The binder covered a mostly helical surface of a Caulobacter HTH marR-type domain-containing protein. Its footprint ran from the target's N-terminal helix, along the helices near the C-terminus, to a leucine-rich patch and the loops beside it. The binder was a 67-residue minibinder with two helices joined by a short loop.

Target sequence: MLERQYLDLGTDYLLQTVALLGRLFDGDVSRGLVYLTALKASSLALSKVHLPAEGELDGDDPRRPVSLSSIARALSMPVETTRRQVVRLEQDGLVDRTANGGVKVRFATLDCQELTEALAANRLNVQKLGSAVQCLLADTVSRRKSA

Starting binder sequence: MSEEIKKELEESKKKIDEGFEIEDELKKRVESGDEDEGEVKIYLLLLFFEINFYAFYYFYFALLLSQ

Predicted structure:
Amino acid sequence: MLERQYLDLGTDYLLQTVALLGRLFDGDVSRGLVYLTALKASSLALSKVHLPAEGELDGDDPRRPVSLSSIARALSMPVETTRRQVVRLEQDGLVDRTANGGVKVRFATLDCQELTEALAANRLNVQKLGSAVQCLLADTVSRRKSA
Amino acid sequence: MSEEIKKELEESKKKIDEGFEIEDELKKRVESGDEDEGEVKIYLLLLFFEINFYAFYYFYFALLLSQ
Repeated sequence: MLERQYLDLGTDYLLQTVALLGRLFDGDVSRGLVYLTALKASSLALSKVHLPAEGELDGDDPRRPVSLSSIARALSMPVETTRRQVVRLEQDGLVDRTANGGVKVRFATLDCQELTEALAANRLNVQKLGSAVQCLLADTVSRRKSA
Repeated sequence: MSEEIKKELEESKKKIDEGFEIEDELKKRVESGDEDEGEVKIYLLLLFFEINFYAFYYFYFALLLSQ
């Protein structure tokens, strides 16, 4: 059935996207989720990406620290599990802890090669989804004419 | 309703394509190794999330059209 084809397609896409996230965080998907949750909660620009002008990144950082409890709540994770992932992110240089225990995202220390490869793989994954969707939409039109 | 869904489908595709254009620009700044590459990497990660969000929307609206 066509509905099953859409379900399989969507499931495959989601699993591939999660796998890419794991690759960026040494196979640890939950660490990746903690990092992205902190980044999203501290950022104002998630709905539109704005290219920073050279030098805009040198001033005081307006991003606010994010509490461990809010990250844990957003992910439905135990607070102690979340704390351990934050410790690992801090060791990797991806977050800092404030005096109040808040989490601030800092410059990504991810290897440039690995980041570029993950982004290229994501582009192929998204393009594969788009091509498959177009094929399924064409099948929908064809099935209606034959019925 | 079908025209509204078609409009959303095309808008999602446009957002994906725009996202990849921005991604290409940011990747050039990271690969050049300039002083701000760390913050550009953060924007690349945010863009990754946004592109995949619109990709899911594109799939979702296509699914709605198929019914």

All structures were computed, and every change in binding reflects a model's assessment of the predicted interface rather than a measurement. Each design was made from, and compared with, the parent sequence, meaning the best one up to that point. Mutated positions always belong to the binder.

The first design changed F to Y at position 20 and V to I at position 30, both in the first helix; predicted binding was about unchanged. Y20 lay against target R123 and V126 as the phenylalanine had, though without the backbone hydrogen bond to R123, and I30 still touched target C112. Both mutations largely preserved side-chain character. The starting sequence remained the parent.

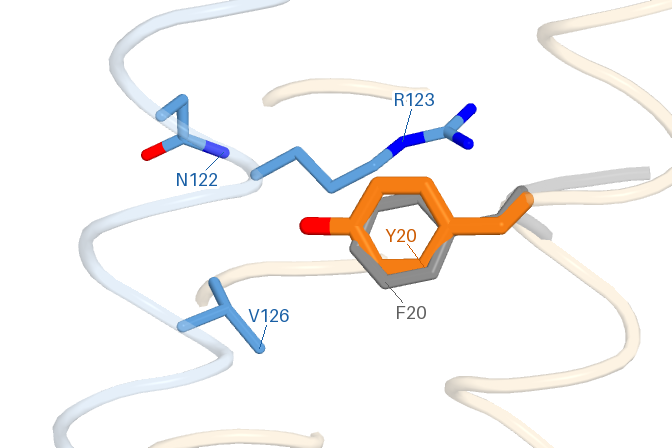
F to Y at position 20 near target N122, R123 and V126, with the old side chain gray, the new one orange and target residues blue. These views use one predicted model apiece and draw its polar contacts as dashes; the discussion ignores those that don't recur across predictions.

Next came L to I at position 9, in the first helix, and Y to W at position 58, in the second. On this prediction, they made no real difference to binding. I9 settled against target L137, which the leucine had only grazed, while W58 covered target G130 and V133 as the tyrosine had. Neither was kept.

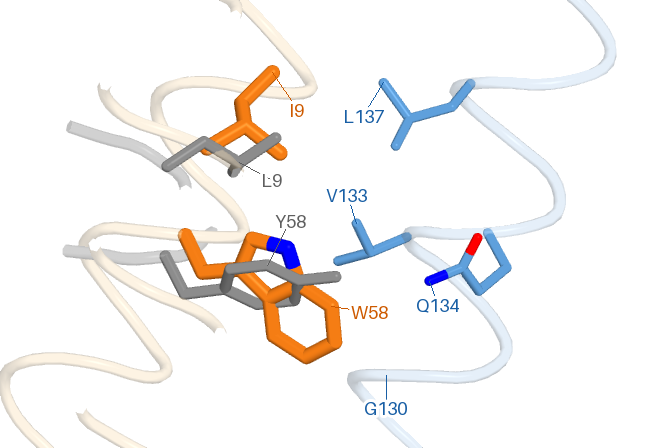
Y to W at position 58 and L to I at position 9, with target G130, V133, Q134 and L137.

With F to M at position 49, midway along the second helix, the design was predicted to bind more strongly than the parent sequence. The phenylalanine had rested on target K40, whereas methionine reached target L36. A flexible, nonpolar chain probably suited this leucine-lined site better than a rigid ring, even though binder Q67 lost a backbone hydrogen bond to target R144. This design became the parent.

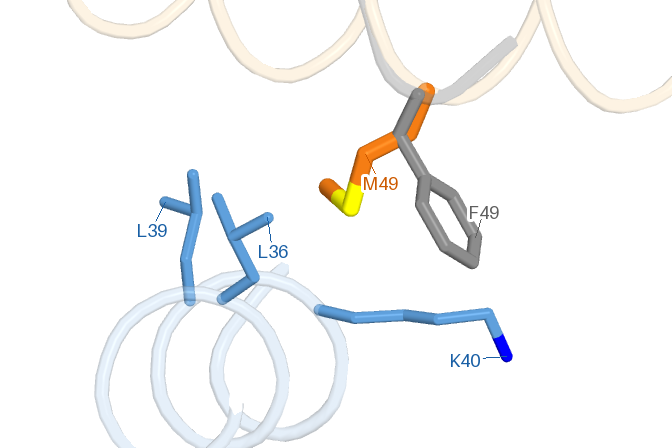
F to M at position 49, with target L36, L39 and K40.

For V to Y at position 30 and E to V at position 39, early in the second helix, modelled binding stayed about level. Y30 kept the contact with target C112. V39 held on to target L57 but no longer reached F107, and binder Y43 picked up target L46. The parent was retained.

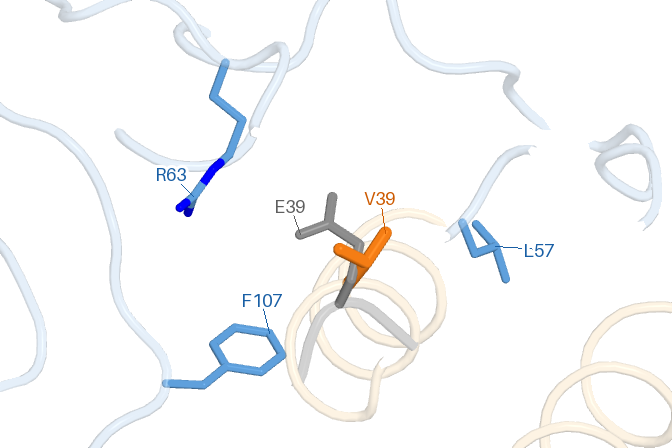
E to V at position 39, with target L57, R63 and F107.

Changing Y to E at position 43, in the second helix, left predicted binding much the same. The tyrosine had lain on target P52, but glutamate found no lasting partner, and binder L26 and R29 also let go of target L51 and P52. That stretch of the target apparently contributed little. The mutation was set aside.

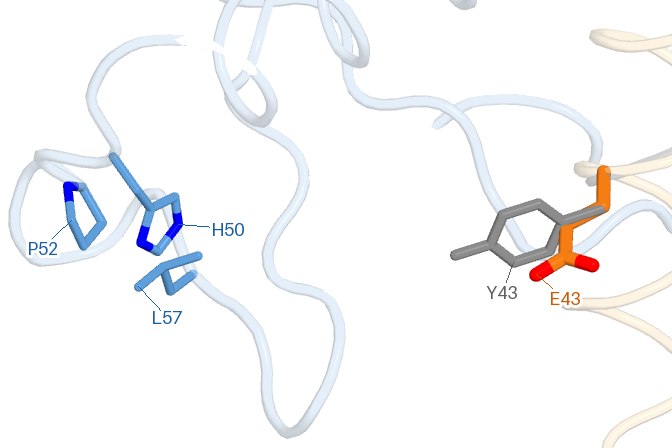
Y to E at position 43, with target H50, P52 and L57.

The next design combined I to K at position 22, Y to E at position 43, A to G at position 62 and L to V at position 63. It was expected to bind about as well as the parent sequence. First-helix position 22 lost its faint contact with target V49 and L51, and E43 again had no partner. Late in the second helix, G62 exchanged packing on target L137 for a backbone hydrogen bond to target Y6, which V63 still touched. The parent stayed.

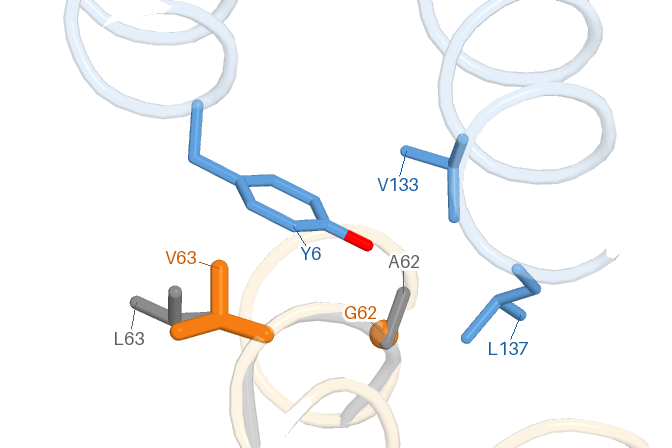
A to G at position 62 and L to V at position 63, with target Y6, V133 and L137.

D to F at loop position 36 came with three second-helix mutations: I to V at position 42, L to F at position 45 and E to I at position 50. Predicted binding deteriorated. F36 traded a hydrogen bond to the target G55 backbone for packing on E54, V42 kept target L39 and F107, and I50 met target V49. F45 lost target L115 and pushed in among L24, F25, L36 and L39. The ring may have crowded that pocket, but no mutation was isolated, and all were discarded.

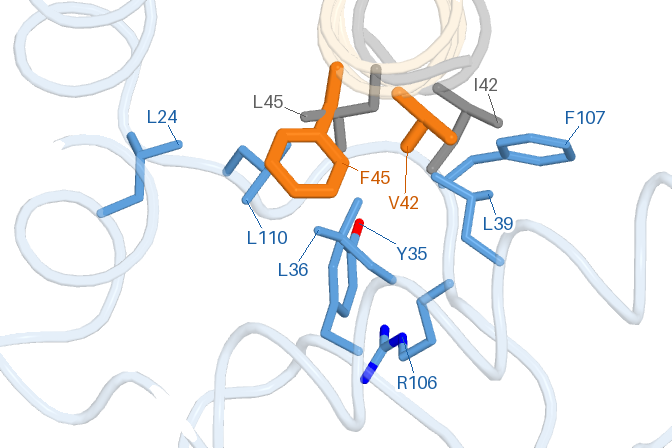
L to F at position 45 and I to V at position 42, with target L24, Y35, L36, L39, F107 and L110.

On its own, D to N at position 36 made no appreciable difference to computed binding. The loop residue lost its hydrogen bond to the target G55 backbone and only brushed A53 and L57, so that bond seemed dispensable. The parent was unchanged.

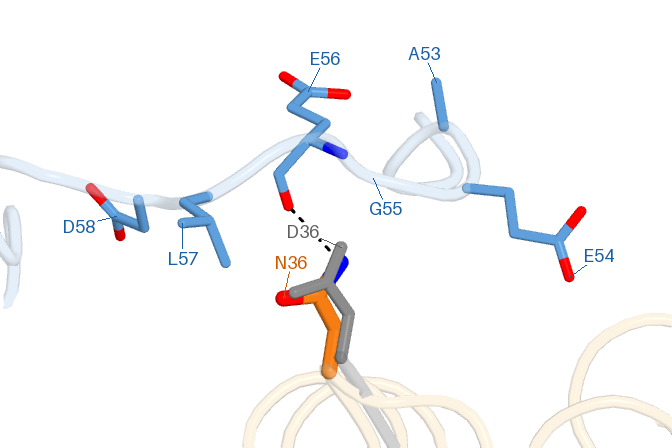
D to N at position 36, with target residues A53 to D58.

A design pairing D to N at position 36 with I to N at position 42 was predicted to bind more strongly than the parent sequence. Isoleucine had simply packed against target L39 and F107. N42 lay against L39 and A108 and hydrogen-bonded to target Y35 and the R106 backbone, while binder G38 gained a backbone-to-backbone bond with target A108. N36 touched target L57. Since N36 alone had been neutral, the gain pointed to N42, whose amide likely satisfied polar groups that isoleucine could not. Both mutations were carried forward.

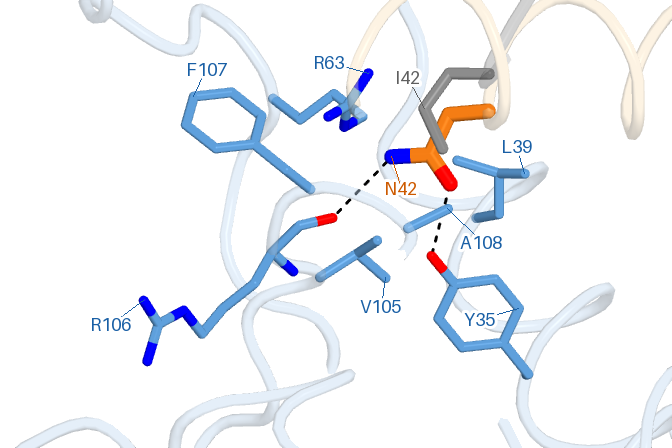
I to N at position 42, with target Y35, L39, R106, F107 and A108.

With E to A at position 31, in the first helix, and N to H at position 52, in the second, modelled binding declined. Position 31 gave up only a marginal contact with target C112 and T116. H52 kept the side-chain hydrogen bonds to target Y13 and N122 but lost the backbone bond to Y13, and binder A55 and F56 parted from target V126 and L14. The larger ring may have displaced the helix, though it was not tested alone. The pair was dropped.

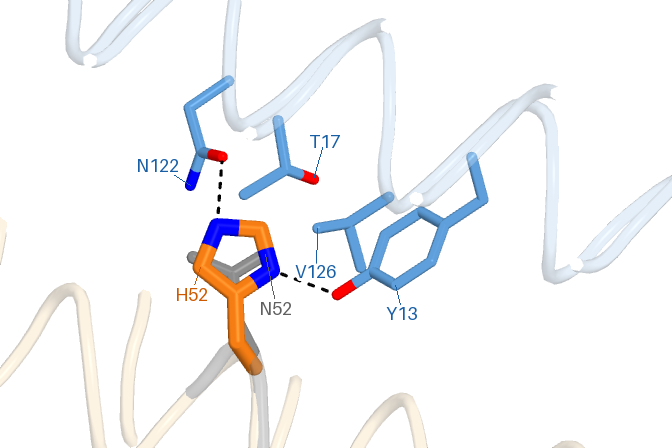
N to H at position 52, with target Y13, T17, N122 and V126.

The following design had E to K at position 8, E to Q at position 39, Y to E at position 43 and A to G at position 62. On this prediction, binding became stronger. Q39 kept target F107 but shed L57, a salt bridge to R63 and an unfavorable approach to D61. E43 abandoned target L46 and the H50 backbone, G62 only skimmed target V133 and L137, and binder L63 gained target E3. Position 8 had no stable contact before or after. Relief of charge repulsion may have helped, but valine at position 39 had brought no gain in an earlier design, and the mostly lost contacts did not explain the result. All four entered the parent sequence.

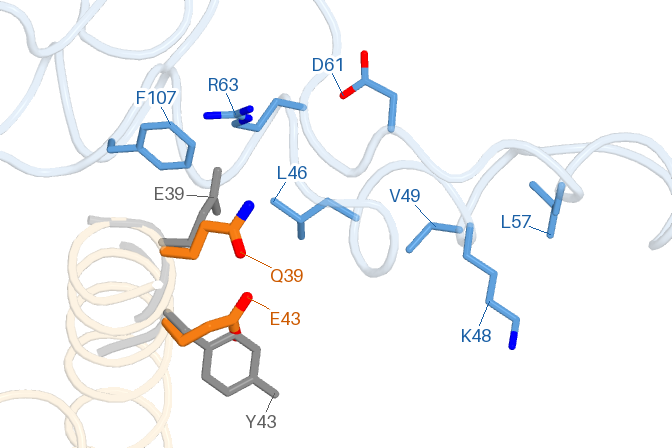
E to Q at position 39 and Y to E at position 43, with target L46, L57, D61, R63 and F107.

The design with F to Q at position 20 and L to I at position 45 was expected to bind less strongly than the parent sequence. Q20 stayed on target R123 but lost V126. I45 kept target L36 and gained L39, while losing Y35 and L110. Either the missing aromatic ring or isoleucine's different branching could have loosened the nonpolar packing. Neither mutation was kept.

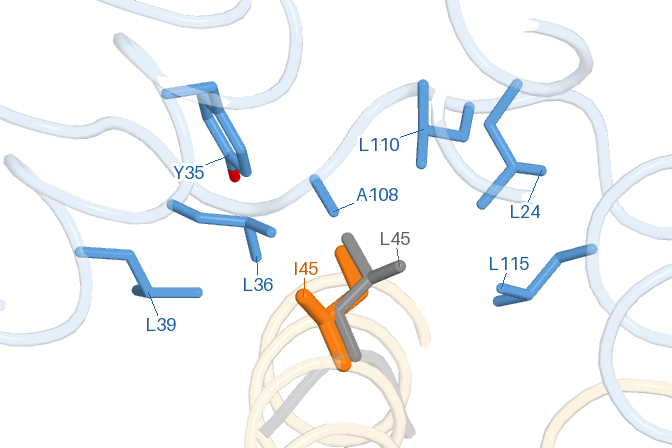
L to I at position 45, with target Y35, L36, L39 and L110.

For E to K at position 31, predicted binding held steady. Both residues only grazed target T116, so reversing the charge at this edge of the interface had little to act on. The parent stood.

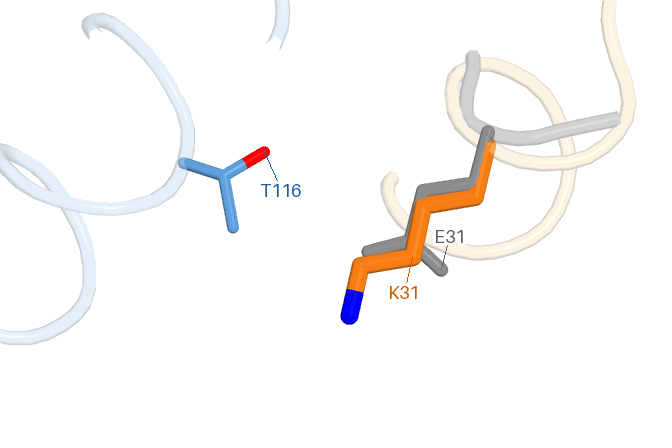
E to K at position 31, with target T116.

K to R at position 15, in the first helix, and F to A at position 59, in the second, made little difference to computed binding. Position 15 stayed clear of the target. A59 lost the ring's packing on target Y6, L7 and G10 but kept L129 and the backbone hydrogen bond to Y6. The ring thus seemed less important than its contacts suggested. The parent was retained.

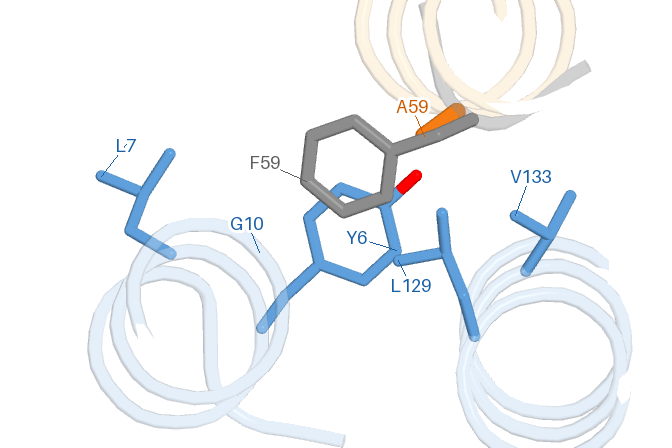
F to A at position 59, with target Y6, L7, G10 and L129.

Another design carried F to M at position 20, D to L at position 24, A to R at position 55 and F to Y at position 56. It was predicted to bind far less strongly than the parent sequence. In the first helix, M20 lost the backbone hydrogen bond to target R123, and L24 could not replace the aspartate's salt bridge to it. In the second, Y56 extended from target L14 to G10 and Y13. Alanine 55 had fitted against target V126, while R55 also pressed on Y13, L129 and G130. A bulky charge in that largely nonpolar spot and the missing salt bridge were both plausible causes. The design was dropped.

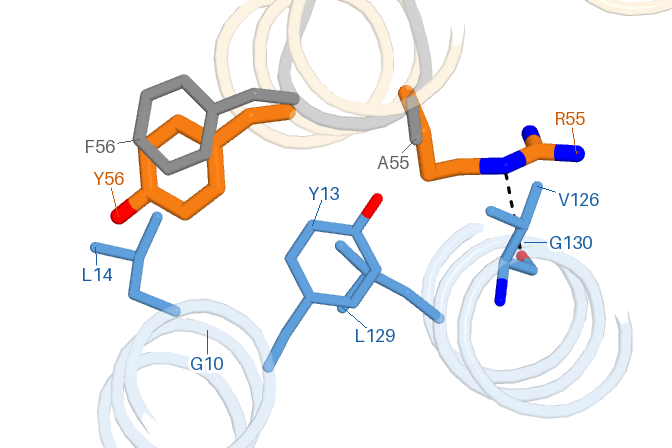
A to R at position 55 and F to Y at position 56, with target G10, Y13, L14, V126, L129 and G130.

With K to L at position 41 and L to F at position 44, both in the second helix, modelled binding weakened. The lysine had run along target A108, C112 and L115 and hydrogen-bonded to the L110 backbone; leucine kept only L115. F44 added target L115 to its contact with L119, but binder K27 lost L119. Losing lysine's reach and terminal amine was a reasonable suspect, although the phenylalanine may have contributed. The parent stayed.

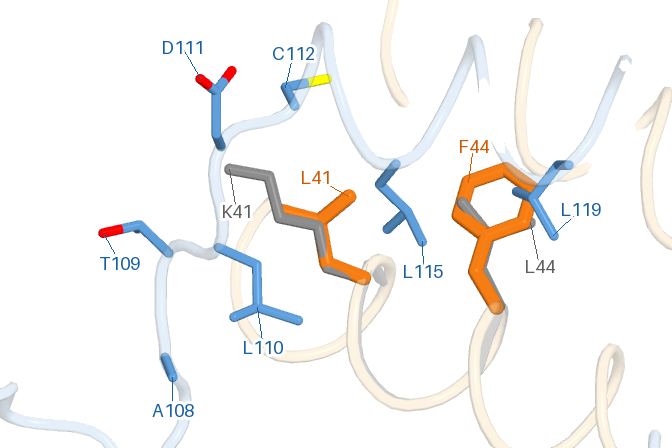
K to L at position 41 and L to F at position 44, with target A108, L110, C112, L115 and L119.

Next were E to K at position 23, L to T at position 44, L to K at position 46 and Y to W at position 58. On this prediction, binding became much weaker. In the first helix, K23 turned a salt bridge with target R123 into a meeting of like charges, and binder F20 lost its backbone bond to that arginine. In the second, T44 still touched target L119, and K46 hydrogen-bonded to target S43 but brought a charge beside L39. W58 lost the tyrosine's hydrogen bond to target Q134. Tryptophan had been tolerated in an earlier design, making the new charges likelier causes. None was kept.

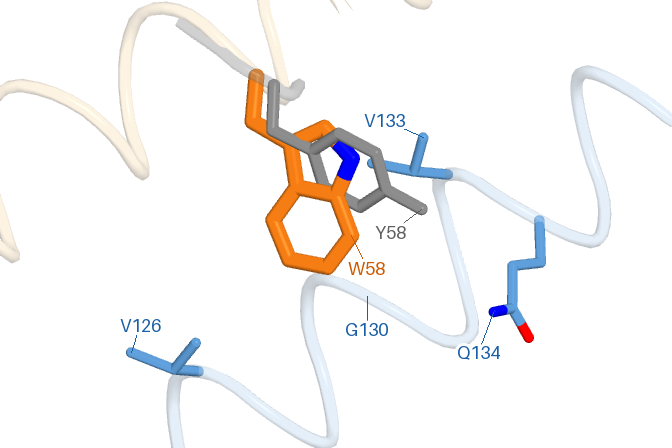
Y to W at position 58, with target V126, G130, V133 and Q134.

A design with E to Y at position 23, E to V at position 31, L to E at position 46 and S to Y at position 66 was expected to bind less strongly than the parent sequence. Y23 kept target L119 but forfeited the R123 salt bridge, and V31 lost a faint touch on target T116. E46 paired with target R63, again placing a charge against L39. Near the binder's C-terminus, Y66 added target E3 and R143 to its contact with L136. The new contacts apparently did not offset the costs, and the parent remained.

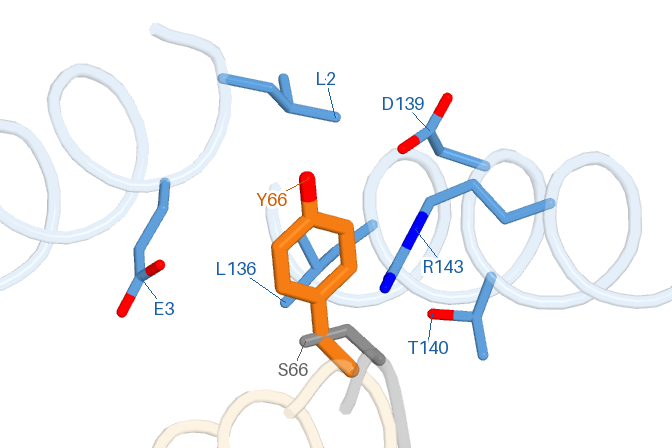
S to Y at position 66, with target E3, L136 and R143.

For L to H at position 63, predicted binding was essentially unchanged. Histidine kept the packing on target E3 and Y6, reached L7 and hydrogen-bonded to E3. A bond near the end of the helix may have gained little over one with water. The mutation was not adopted.

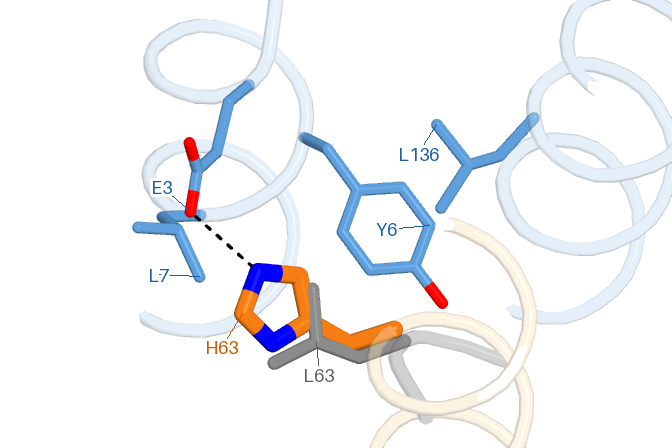
L to H at position 63, with target E3, Y6, L7 and L136.

The best design overall carried K8, N36, Q39, N42, E43, M49 and G62. Its interface was modelled with confidence, and its predicted binding was far stronger than that of the starting sequence.

Final binder sequence: MSEEIKKKLEESKKKIDEGFEIEDELKKRVESGDENEGQVKNELLLLFMEINFYAFYYFYFGLLLSQ

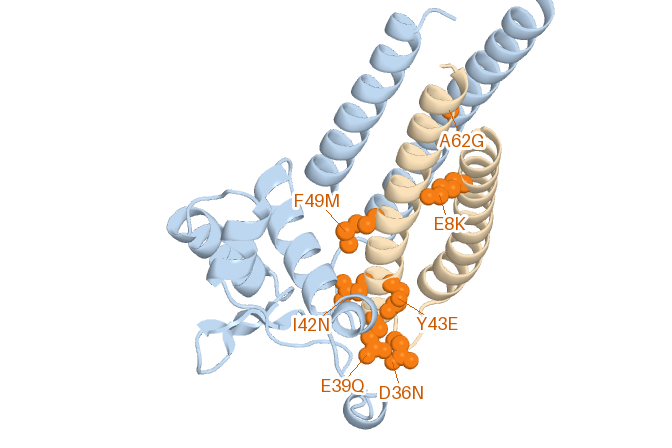
The final complex, with the target pale blue, the binder pale orange and the side chains that differ from the start as orange spheres.

For this target, the predictions favored a closely fitted second helix with well-placed polar groups. The clearest preferences were flexible methionine at binder position 49, against target L36, and asparagine at position 42, bonding to target Y35 and the R106 backbone.

Other preferences rested on mutations made in groups and were less certain. In the second helix, they were lysine at 41 for the target L110 backbone, leucines at 44, 45 and 46 for the nonpolar surface around target L119, Y35 and L39, asparagine at 52 for target Y13 and N122, and a small residue at 55 against target V126. In the first, they were an aromatic ring at 20 and acidic residues at 23 and 24, all facing target R123. Positions 31, 36, 43, 59 and 63 tolerated substitution.

The predictions argued against removing or reversing the negative charge facing target R123, putting charges at binder positions 46 or 55, and enlarging the residues at 45 or 52. Extra contacts alone were no guide to stronger predicted binding.